# Side-chain replacements in a minibinder against a bacterial DUF669 protein

The surface covered by this 76-residue minibinder spanned several strands, a helix and neighbouring loops of a bacterial DUF669 domain-containing protein, with exposed hydrophobic side chains scattered among charges of both signs. All structures and binding outcomes described here were computed, and none was tested experimentally.

Target sequence: MDLEQYGGLEVSQEDEQIAPGKYVMQYLEETEIRNDSGWIGCRMTFQIQGPKHQGRLVSGLFTVANPNSPKSVEIGKTELSALASSCGLTELKNTEQLKGIRFNGVVKINDNGYAELDPAYGKNFSRCEQGESILPKEEVAEPKPIEVDPLDSEEIPF

Starting binder: GDEDDEDDEDGEDDEDYRLYRRKNRRGRRLLYKYKDFKKGKITKEELKRDYDNVPPEYRDSPYFYELSNKAKKVLQ

Folding the sequences together gives this model.
Amino acid sequence: MDLEQYGGLEVSQEDEQIAPGKYVMQYLEETEIRNDSGWIGCRMTFQIQGPKHQGRLVSGLFTVANPNSPKSVEIGKTELSALASSCGLTELKNTEQLKGIRFNGVVKINDNGYAELDPAYGKNFSRCEQGESILPKEEVAEPKPIEVDPLDSEEIPF
Amino acid sequence: GDEDDEDDEDGEDDEDYRLYRRKNRRGRRLLYKYKDFKKGKITKEELKRDYDNVPPEYRDSPYFYELSNKAKKVLQ
């Protein structure tokens, strides 16, 4: 059956791809990931506040320790430092310091067609106007049905 | 296949950063293949072949470490 001749069916909001570009975002949560080599990564989840795709989630993965690659740690720390600065912080000791603060971030579309954060060595974070709230901070804890990159919420089966 | 078009950013002079981005892209593709394996779209042998074919210099990316951690028993 050709559904276009009936006006088509609107697929759920997770089918509308987040356009690449600059968005106001806020930090929601993180997952710490470790492996046996001493690598430690911080996978952060951010919620878009606007101007489009409000409520949609994107993630970024930041290396915070890696004895085998000082460069990867330098990049990860530079990106996290730029994120903290874009939130008006002078240091980042605990990621809870990021909550409730809006910043500008950039989204790109990855090779698999999913939107993801593009920190670009810290160049793509910037301060946005503070004191303007589109959403109450407590409402951002309410989960939205918008799908993030499936890699970010996967549990290992076994 | 050379699938690193997203790394084609003009003005990026740091060759180590370009390599870091390329490593991340390759590791991310492996994680999607792991997802396909979980859905039954590819076999364990196909996933392991792709995993084993990652050159050693590409194995220090966050996504490669994440895959190694998530799929440790499958890839042994």
């Amino acid at each position: 059956m050709d559904l276009e001749q009936y006006g088509g069916l609107e697929v759920s909001q997770e089918d509308e791809q987040i356009a690449p570009g600059k968005y106001v975002m806020q930090y929601l949560e993180e997952t710490e990931i470790r492996n046996d080599s001493g690598w430690i990564g911080c996978r952060m989840t951010f919620q878009i506040q606007g101007p489009k795709h409000q409520g949609r989630l994107v993630s970024g993965l930041f290396t915070v320790a890696n004895p085998n690659s000082p460069k990867s740690v330098e990049i990860g720390k530079t990106e996290l430092s730029a994120l903290a600065s874009s939130c008006g912080l002078t240091e980042l000791k605990n990621t809870e310091q990021l909550k409730g603060i809006r910043f500008n971030g950039v989204v790109k579309i990855n090779d698999n067609g999913y939107a993801e954060l593009d920190p670009a060595y810290g160049k793509n974070f910037s301060r946005c106007e503070q004191g303007e709230s589109i959403l109450p901070k407590e409402e951002v804890a309410e989960p939205k049905p918008i799908e993030v990159d499936p890699l970010d919420s996967e549990e290992i089966p076994f | 296949g050379d699938e690193d078009d997203e790394d084609d950013e003009d003005g990026e002079d740091d060759e180590d950063y370009r390599l870091y981005r390329r490593k991340n892209r390759r590791g991310r593709r492996l994680l999607y293949k792991y997802k396909d394996f979980k859905k039954g779209k590819i076999t364990k042998e196909e996933l392991k072949r792709d995993y084993d074919n990652v050159p050693p210099e590409y194995r220090d990316s966050p996504y490669f470490y994440e895959l190694s951690n998530k799929a440790k028993k499958v890839l042994q």

In the starting model, binder helix 1 ran from target K71 and I75, past the loop bearing D111, to the target's C-terminal tail. Binder helix 3 lay over the strands carrying target W39, R43 and L61. Each candidate was made from the running best, initially the starting design, and all replacements were in the binder.

## Candidate 1

The predicted affinity conferred by Y20R, L31N, Y65F and E66L trailed that of the starting design. In helix 1, Y20 had rested against target S72 and I75, and L31 against target L151. In helix 3, Y65 had met target N35, W39 and N66, while E66 paired with target R43. Lost packing or charge pairing could have been responsible, but the variant could not be placed reliably.

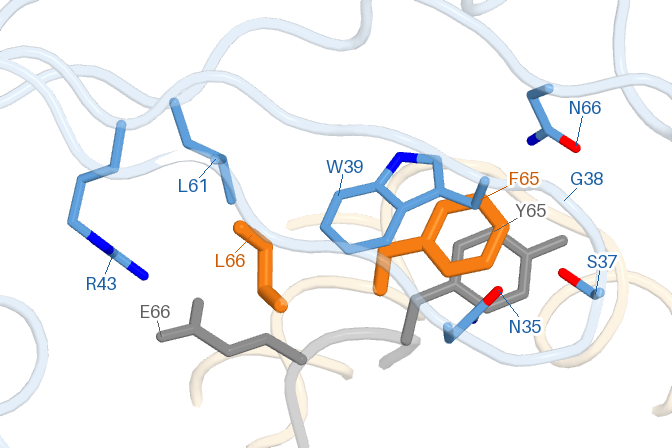
Y65F and E66L overlaid on the earlier pose, with old side chains in gray, new ones in orange and target residues, including N35, W39 and R43, in blue. These views use one predicted model apiece and draw its polar contacts as dashes; the description keeps to bonds found in a majority of the models.

## Candidate 2

On balance, the D16S, L31V, E66I and A71L mutant looked neutral in prediction, and it was not retained. I66 exchanged the salt bridge to target R43 for hydrophobic contact with target I33 and F158. S16 and V31 only grazed the target, and L71 made no persistent contact. As the pose shifted, binder Y20 gained a hydrogen bond to target T63, while binder D14 and Y17 lost their polar links to target K71 and Y121. Gains and losses may have cancelled.

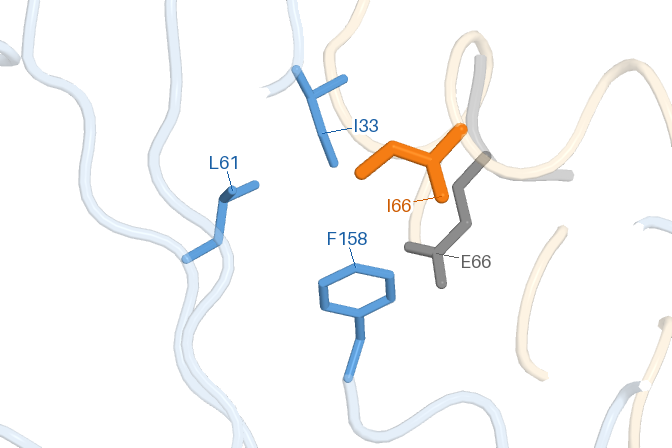
E66I beside target I33, L61 and F158, with the old binder overlaid on the new pose.

## Candidate 3

With Y17F, R29H and E66D, the binder was expected to hold the target less avidly. Y17 in helix 1 had contacted target I75, A120 and Y121 and hydrogen-bonded to the Y121 backbone. R29 and E66 had formed salt bridges with target D111 and R43, respectively. No dependable pose emerged, although removing a hydroxyl, largely neutralising a charge and shortening an acid could each have weakened a polar link.

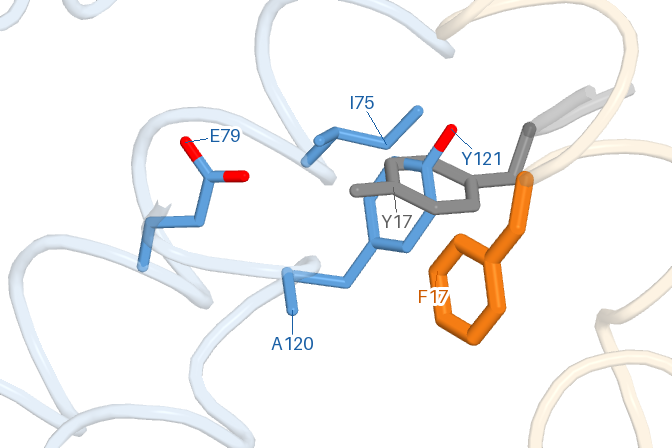
Y17F near target I75, A120 and Y121.

## Candidate 4

Taken together, G27A, K35Y, D50E and K73D seemed to help predicted binding, and all four entered the running best. In helix 1, K35 had hydrogen-bonded to the backbone of target P150 and paired with target E154. Y35 instead lay against target P150 and L151, nonpolar partners well suited to a ring. The other three positions made no lasting contact, though alanine may have steadied helix 1. The gain, attributable to no single replacement, came despite binder R21 approaching the similarly charged target K108.

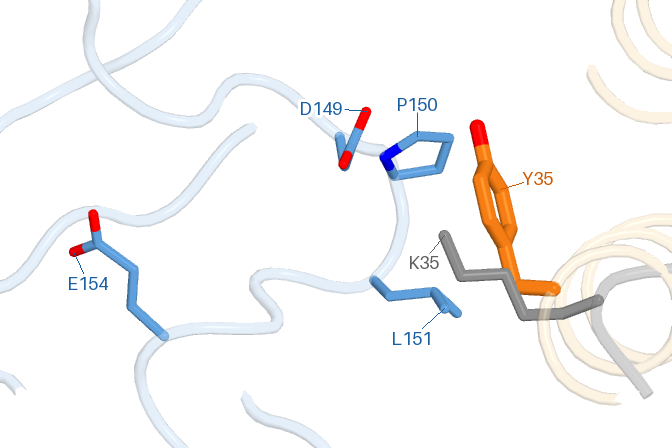
K35Y beside target P150, L151 and E154.

## Candidate 5

Against the target, the D60E and Y65W variant was predicted to perform worse than the running best. Binder loop residue D60 had only brushed target N66 and S69, whereas Y65 had sat against target N35 and W39. The larger indole may have fitted that site poorly, but the variant's placement was too uncertain to tell.

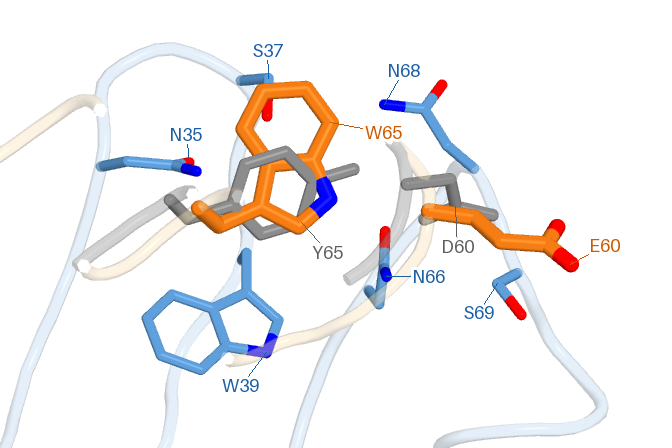
Y65W and D60E near target N35, W39, N66 and S69.

## Candidate 6

The computed affinity conferred by L31F, Y32L and Y35K fell below that of the running best. L31 had no stable partner, but its helix 1 neighbour Y32 had hydrogen-bonded to target N110 and contacted target N112, Y114, P150 and L151. Leucine offered neither a flat ring nor a hydroxyl, and Y35K removed a second ring from the target's tail. Without a reliable pose, lost aromatic packing remained an inference.

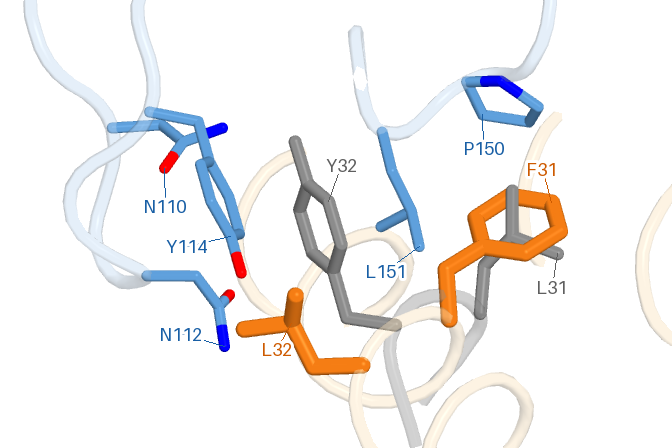
Y32L and L31F overlaid on the earlier pose, near target N110, N112, Y114 and L151.

## Candidate 7

The Y17W, Y32I and K39W mutant looked, in prediction, like a large step backward. K39 in helix 1 had made no sustained contact, so the tyrosine sites were the likelier cause. Tryptophan may have crowded target I75 and Y121, while isoleucine could not supply a side-chain hydrogen bond to target N110. The new contacts were unresolved.

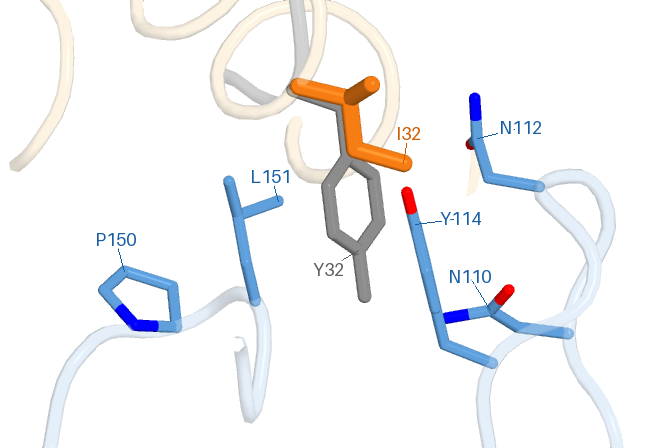
Y32I overlaid on the earlier pose, beside target N110, N112 and Y114.

## Candidate 8

With K41L and P62S, the modelled binder appeared to engage the target less avidly. K41 occupied a binder loop and had no regular partner, whereas P62 in helix 3 had nestled against target W39 and L61. A small polar serine would plausibly cover this hydrophobic patch less well than the proline ring, though no trustworthy pose confirmed this.

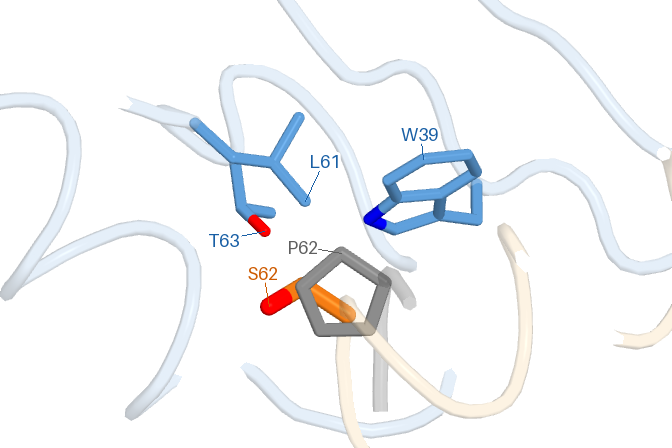
P62S beside target W39, L61 and T63.

## Candidate 9

In brief, Y17L, Y65S and E66I seemed to hurt predicted binding. They removed the rings facing target I75 and W39, along with the charge facing target R43, and left the pose uncertain. Because E66I had been tolerated in candidate 2, albeit in different company, the lost tyrosines were the more probable cause.

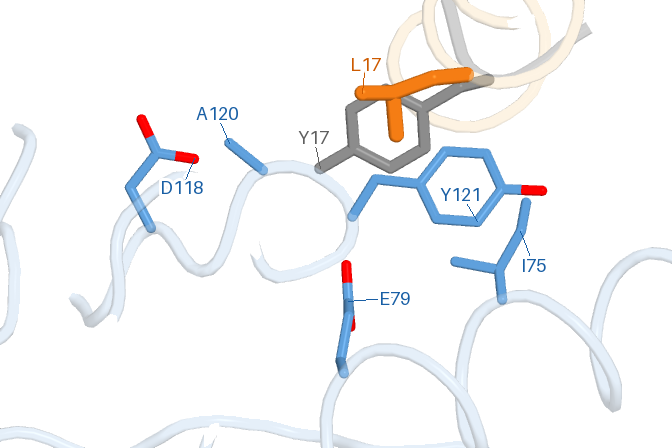
Y17L near target I75, A120 and Y121.

## Candidate 10

Against the target, the Y20V, R21E, Y32N and Y63L variant performed far worse in prediction than the running best. R21E might have relieved repulsion from target K108. However, smaller side chains also replaced three tyrosines: Y20 at target S72 and I75, Y32 around target Y114, and Y63 of helix 3 at target L61. No clear pose was obtained, and lost packing presumably outweighed any electrostatic benefit.

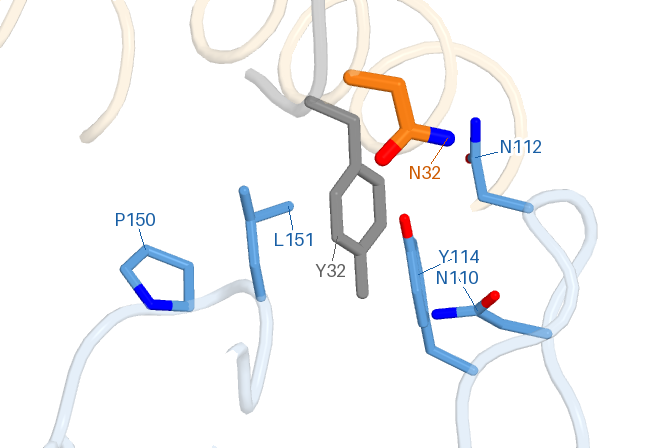
Y32N overlaid on the earlier pose, near target N110, N112 and Y114.

## Candidate 11

The expected affinity conferred by D8G, Y20I, R25H and L31F lay far below that of the running best. Binder D8 and L31 had lacked consistent partners, but R25 in helix 1 had lain against target D111 in a salt bridge. The shorter, mostly neutral histidine was probably a poor substitute, and branched isoleucine may not have covered target S72 and I75 as Y20 had. The variant's position remained undetermined.

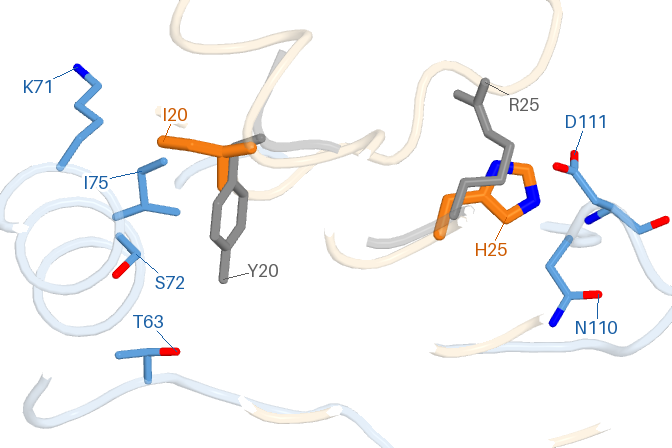
R25H and Y20I overlaid on the earlier pose, with target S72, I75 and D111.

## Candidate 12

As modelled, the Y32M, Y35F and K39R mutant looked like a major setback. Y35F kept a ring where tyrosine had met target P150 and L151, and K39R conserved the charge of an unengaged residue. Suspicion therefore fell on Y32M, which removed the ring beside target Y114 and the hydroxyl suited to target N110, although no credible pose supported that reading.

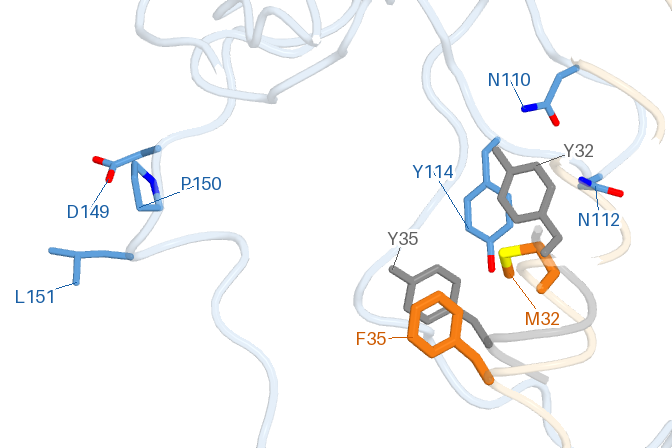
Y32M and Y35F near target N110, Y114, P150 and L151.

## Candidate 13

With Y17H, E66D, N69F and K70R, the binder was predicted to bind far less avidly. In helix 3, E66 had reached target I33 and R43, N69 had hydrogen-bonded to the backbone of target R34, and K70 had been free. Aspartate may have fallen short of the arginine, and histidine offered target I75 less hydrophobic surface than Y17 had. The new arrangement could not be established.

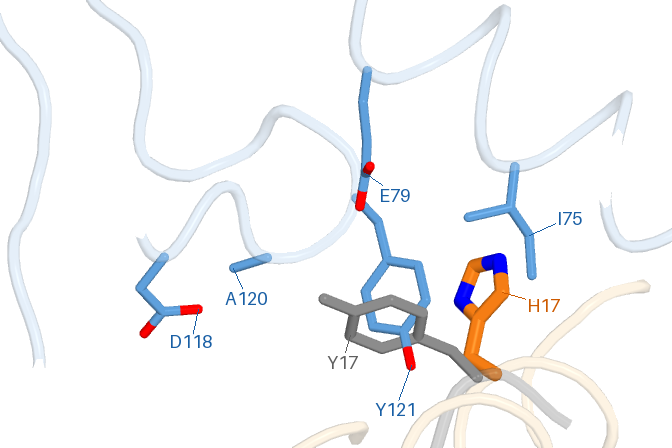
Y17H beside target I75, A120 and Y121.

## Candidate 14

In combination, D16E, L30A and K70L seemed to help predicted binding greatly, and they were carried forward. E16 in helix 1 leaned on target K71 just as D16 had, and binder positions 30 and 70 had no lasting contacts before or after, so local contacts did not explain the gain.

The pose shifted, however. New hydrogen bonds joined binder R29 to target N112 through the backbone, binder Y32 to target E116, and binder D36 to target Y114. Binder R21 drew away from target K108, while binder Y17 and Y32 gave up links to target A120 and N110, respectively. This reseating may have underlain the improvement.

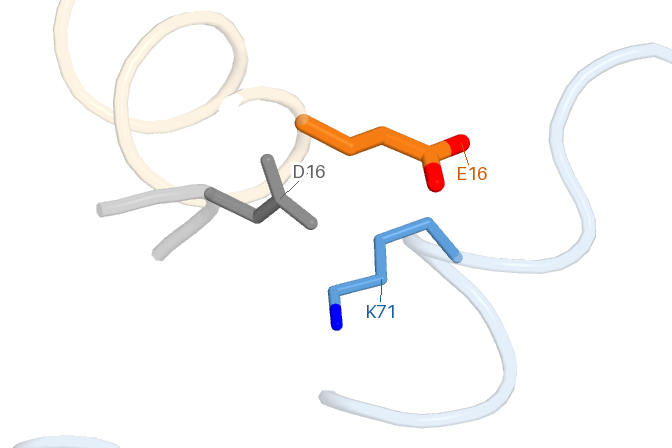
D16E beside target K71.

## Candidate 15

Against the target, the Y20L and R29N variant was computed to perform far worse than the running best. Y20 had covered target S72 and I75, while R29 had extended along target D111 and made the backbone hydrogen bond with target N112. The pose was indeterminate, but hydrophobicity alone may have been insufficient at position 20, or asparagine too short and uncharged for the acidic target loop.

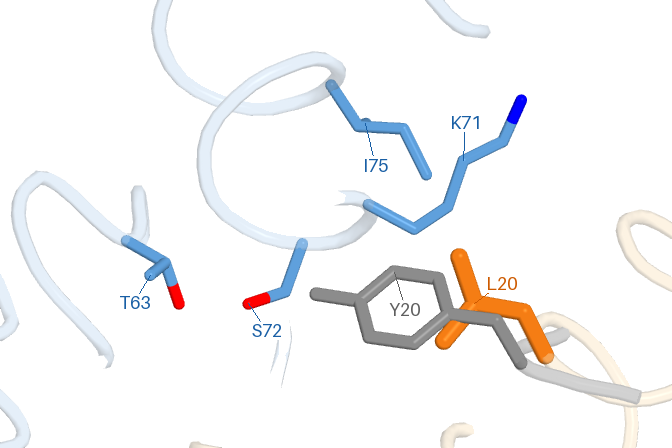
Y20L overlaid on the earlier pose, near target T63, K71, S72 and I75.

## Candidate 16

The predicted affinity conferred by K38L and N69D exceeded that of the running best, and both replacements were kept. Position 38 in helix 1 had no stable partner in either form, and D69 touched target I33 as N69 had. The contacts thus left the improvement unexplained.

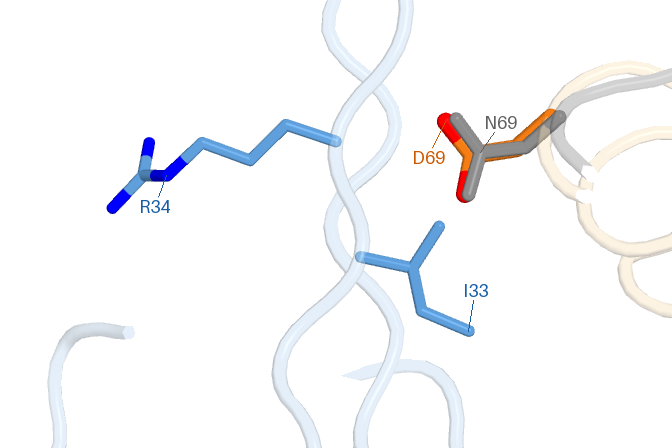
N69D beside target I33 and R34.

## Candidate 17

The D10A, Y17I, Y20H and E66Q mutant looked like a steep decline in predicted binding. Binder loop residue D10 had been unengaged, but Y17 and Y20 had both met target I75, and E66 had contacted target I33, L61 and R43. Glutamine preserved size without the charge for a salt bridge, which may have compounded the loss of both tyrosines. No pose could be assigned with confidence.

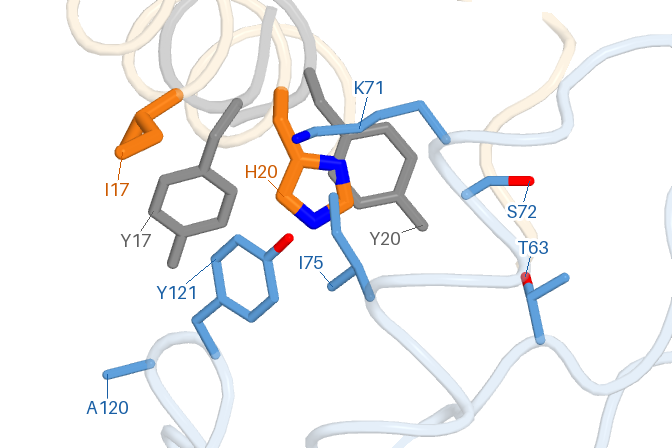
Y17I and Y20H overlaid on the earlier pose, with target S72, I75 and Y121.

## Candidate 18

With D8E, D10T, Y35I and E66F, the binder was expected to grip the target much less avidly. The two loop replacements made no persistent contact. Y35 had rested on target Y114, whereas I35 met target I156. F66 contacted target I33, R43 and P157 but could form no salt bridge.

In the shifted pose, binder E16 paired with target K71, and binder Y17 and Y32 regained target A120 and N110. However, binder R29 lost target D111 and N112, and binder Y32 lost its hydrogen bond to target E116. The new contacts apparently did not compensate.

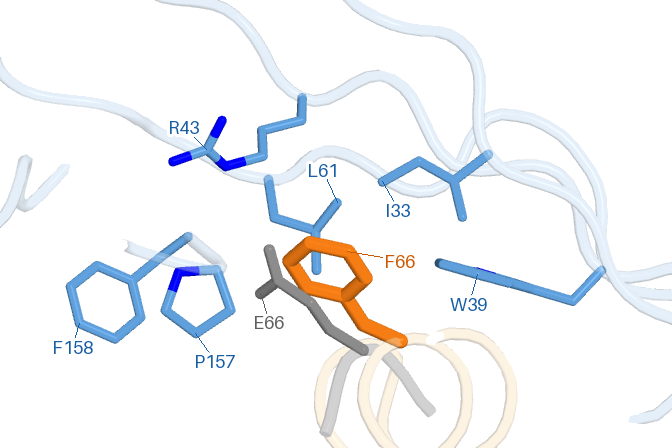
E66F among target I33, R43, L61 and P157.

## The resulting design

Candidate 16 was the overall best, with predicted binding far better than that of the starting design. It carried D16E, G27A, L30A, K35Y, K38L, D50E, N69D, K70L and K73D.

Final binder: GDEDDEDDEDGEDDEEYRLYRRKNRRARRALYKYYDFLKGKITKEELKREYDNVPPEYRDSPYFYELSDLAKDVLQ

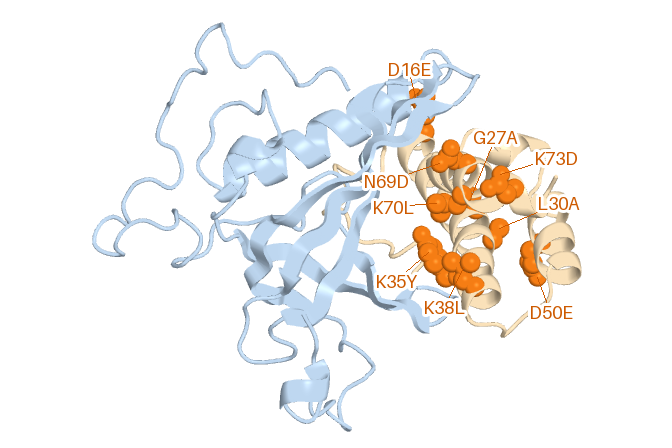
The final complex, with the target in pale blue, the binder in pale orange and side chains that differ from the start as orange spheres.

## What the predictions favored

Along binder helix 1, the predictions favored tyrosines: Y17 and Y20 around target I75, Y32 against target N112, Y114 and E116, and Y35 on target Y114. Polar binder residues complemented them, with D14 paired to target K71, R25 and R29 at target D111, R28 paired to target E116, and D36 hydrogen-bonded to target Y114.

On binder helix 3, they favored the rings of P62, Y63 and Y65 over target W39 and L61, with a glutamate at position 66 reaching target R43. Isoleucine there was tolerated once, in a shifted pose.

The replacements to avoid were chiefly those of binder Y17, Y20, Y32 and Y65. Every candidate that altered one lost predicted affinity, even when another aromatic took its place, although none was changed alone. The predicted gains came from candidates that preserved these residues and changed mostly peripheral or noncontacting positions.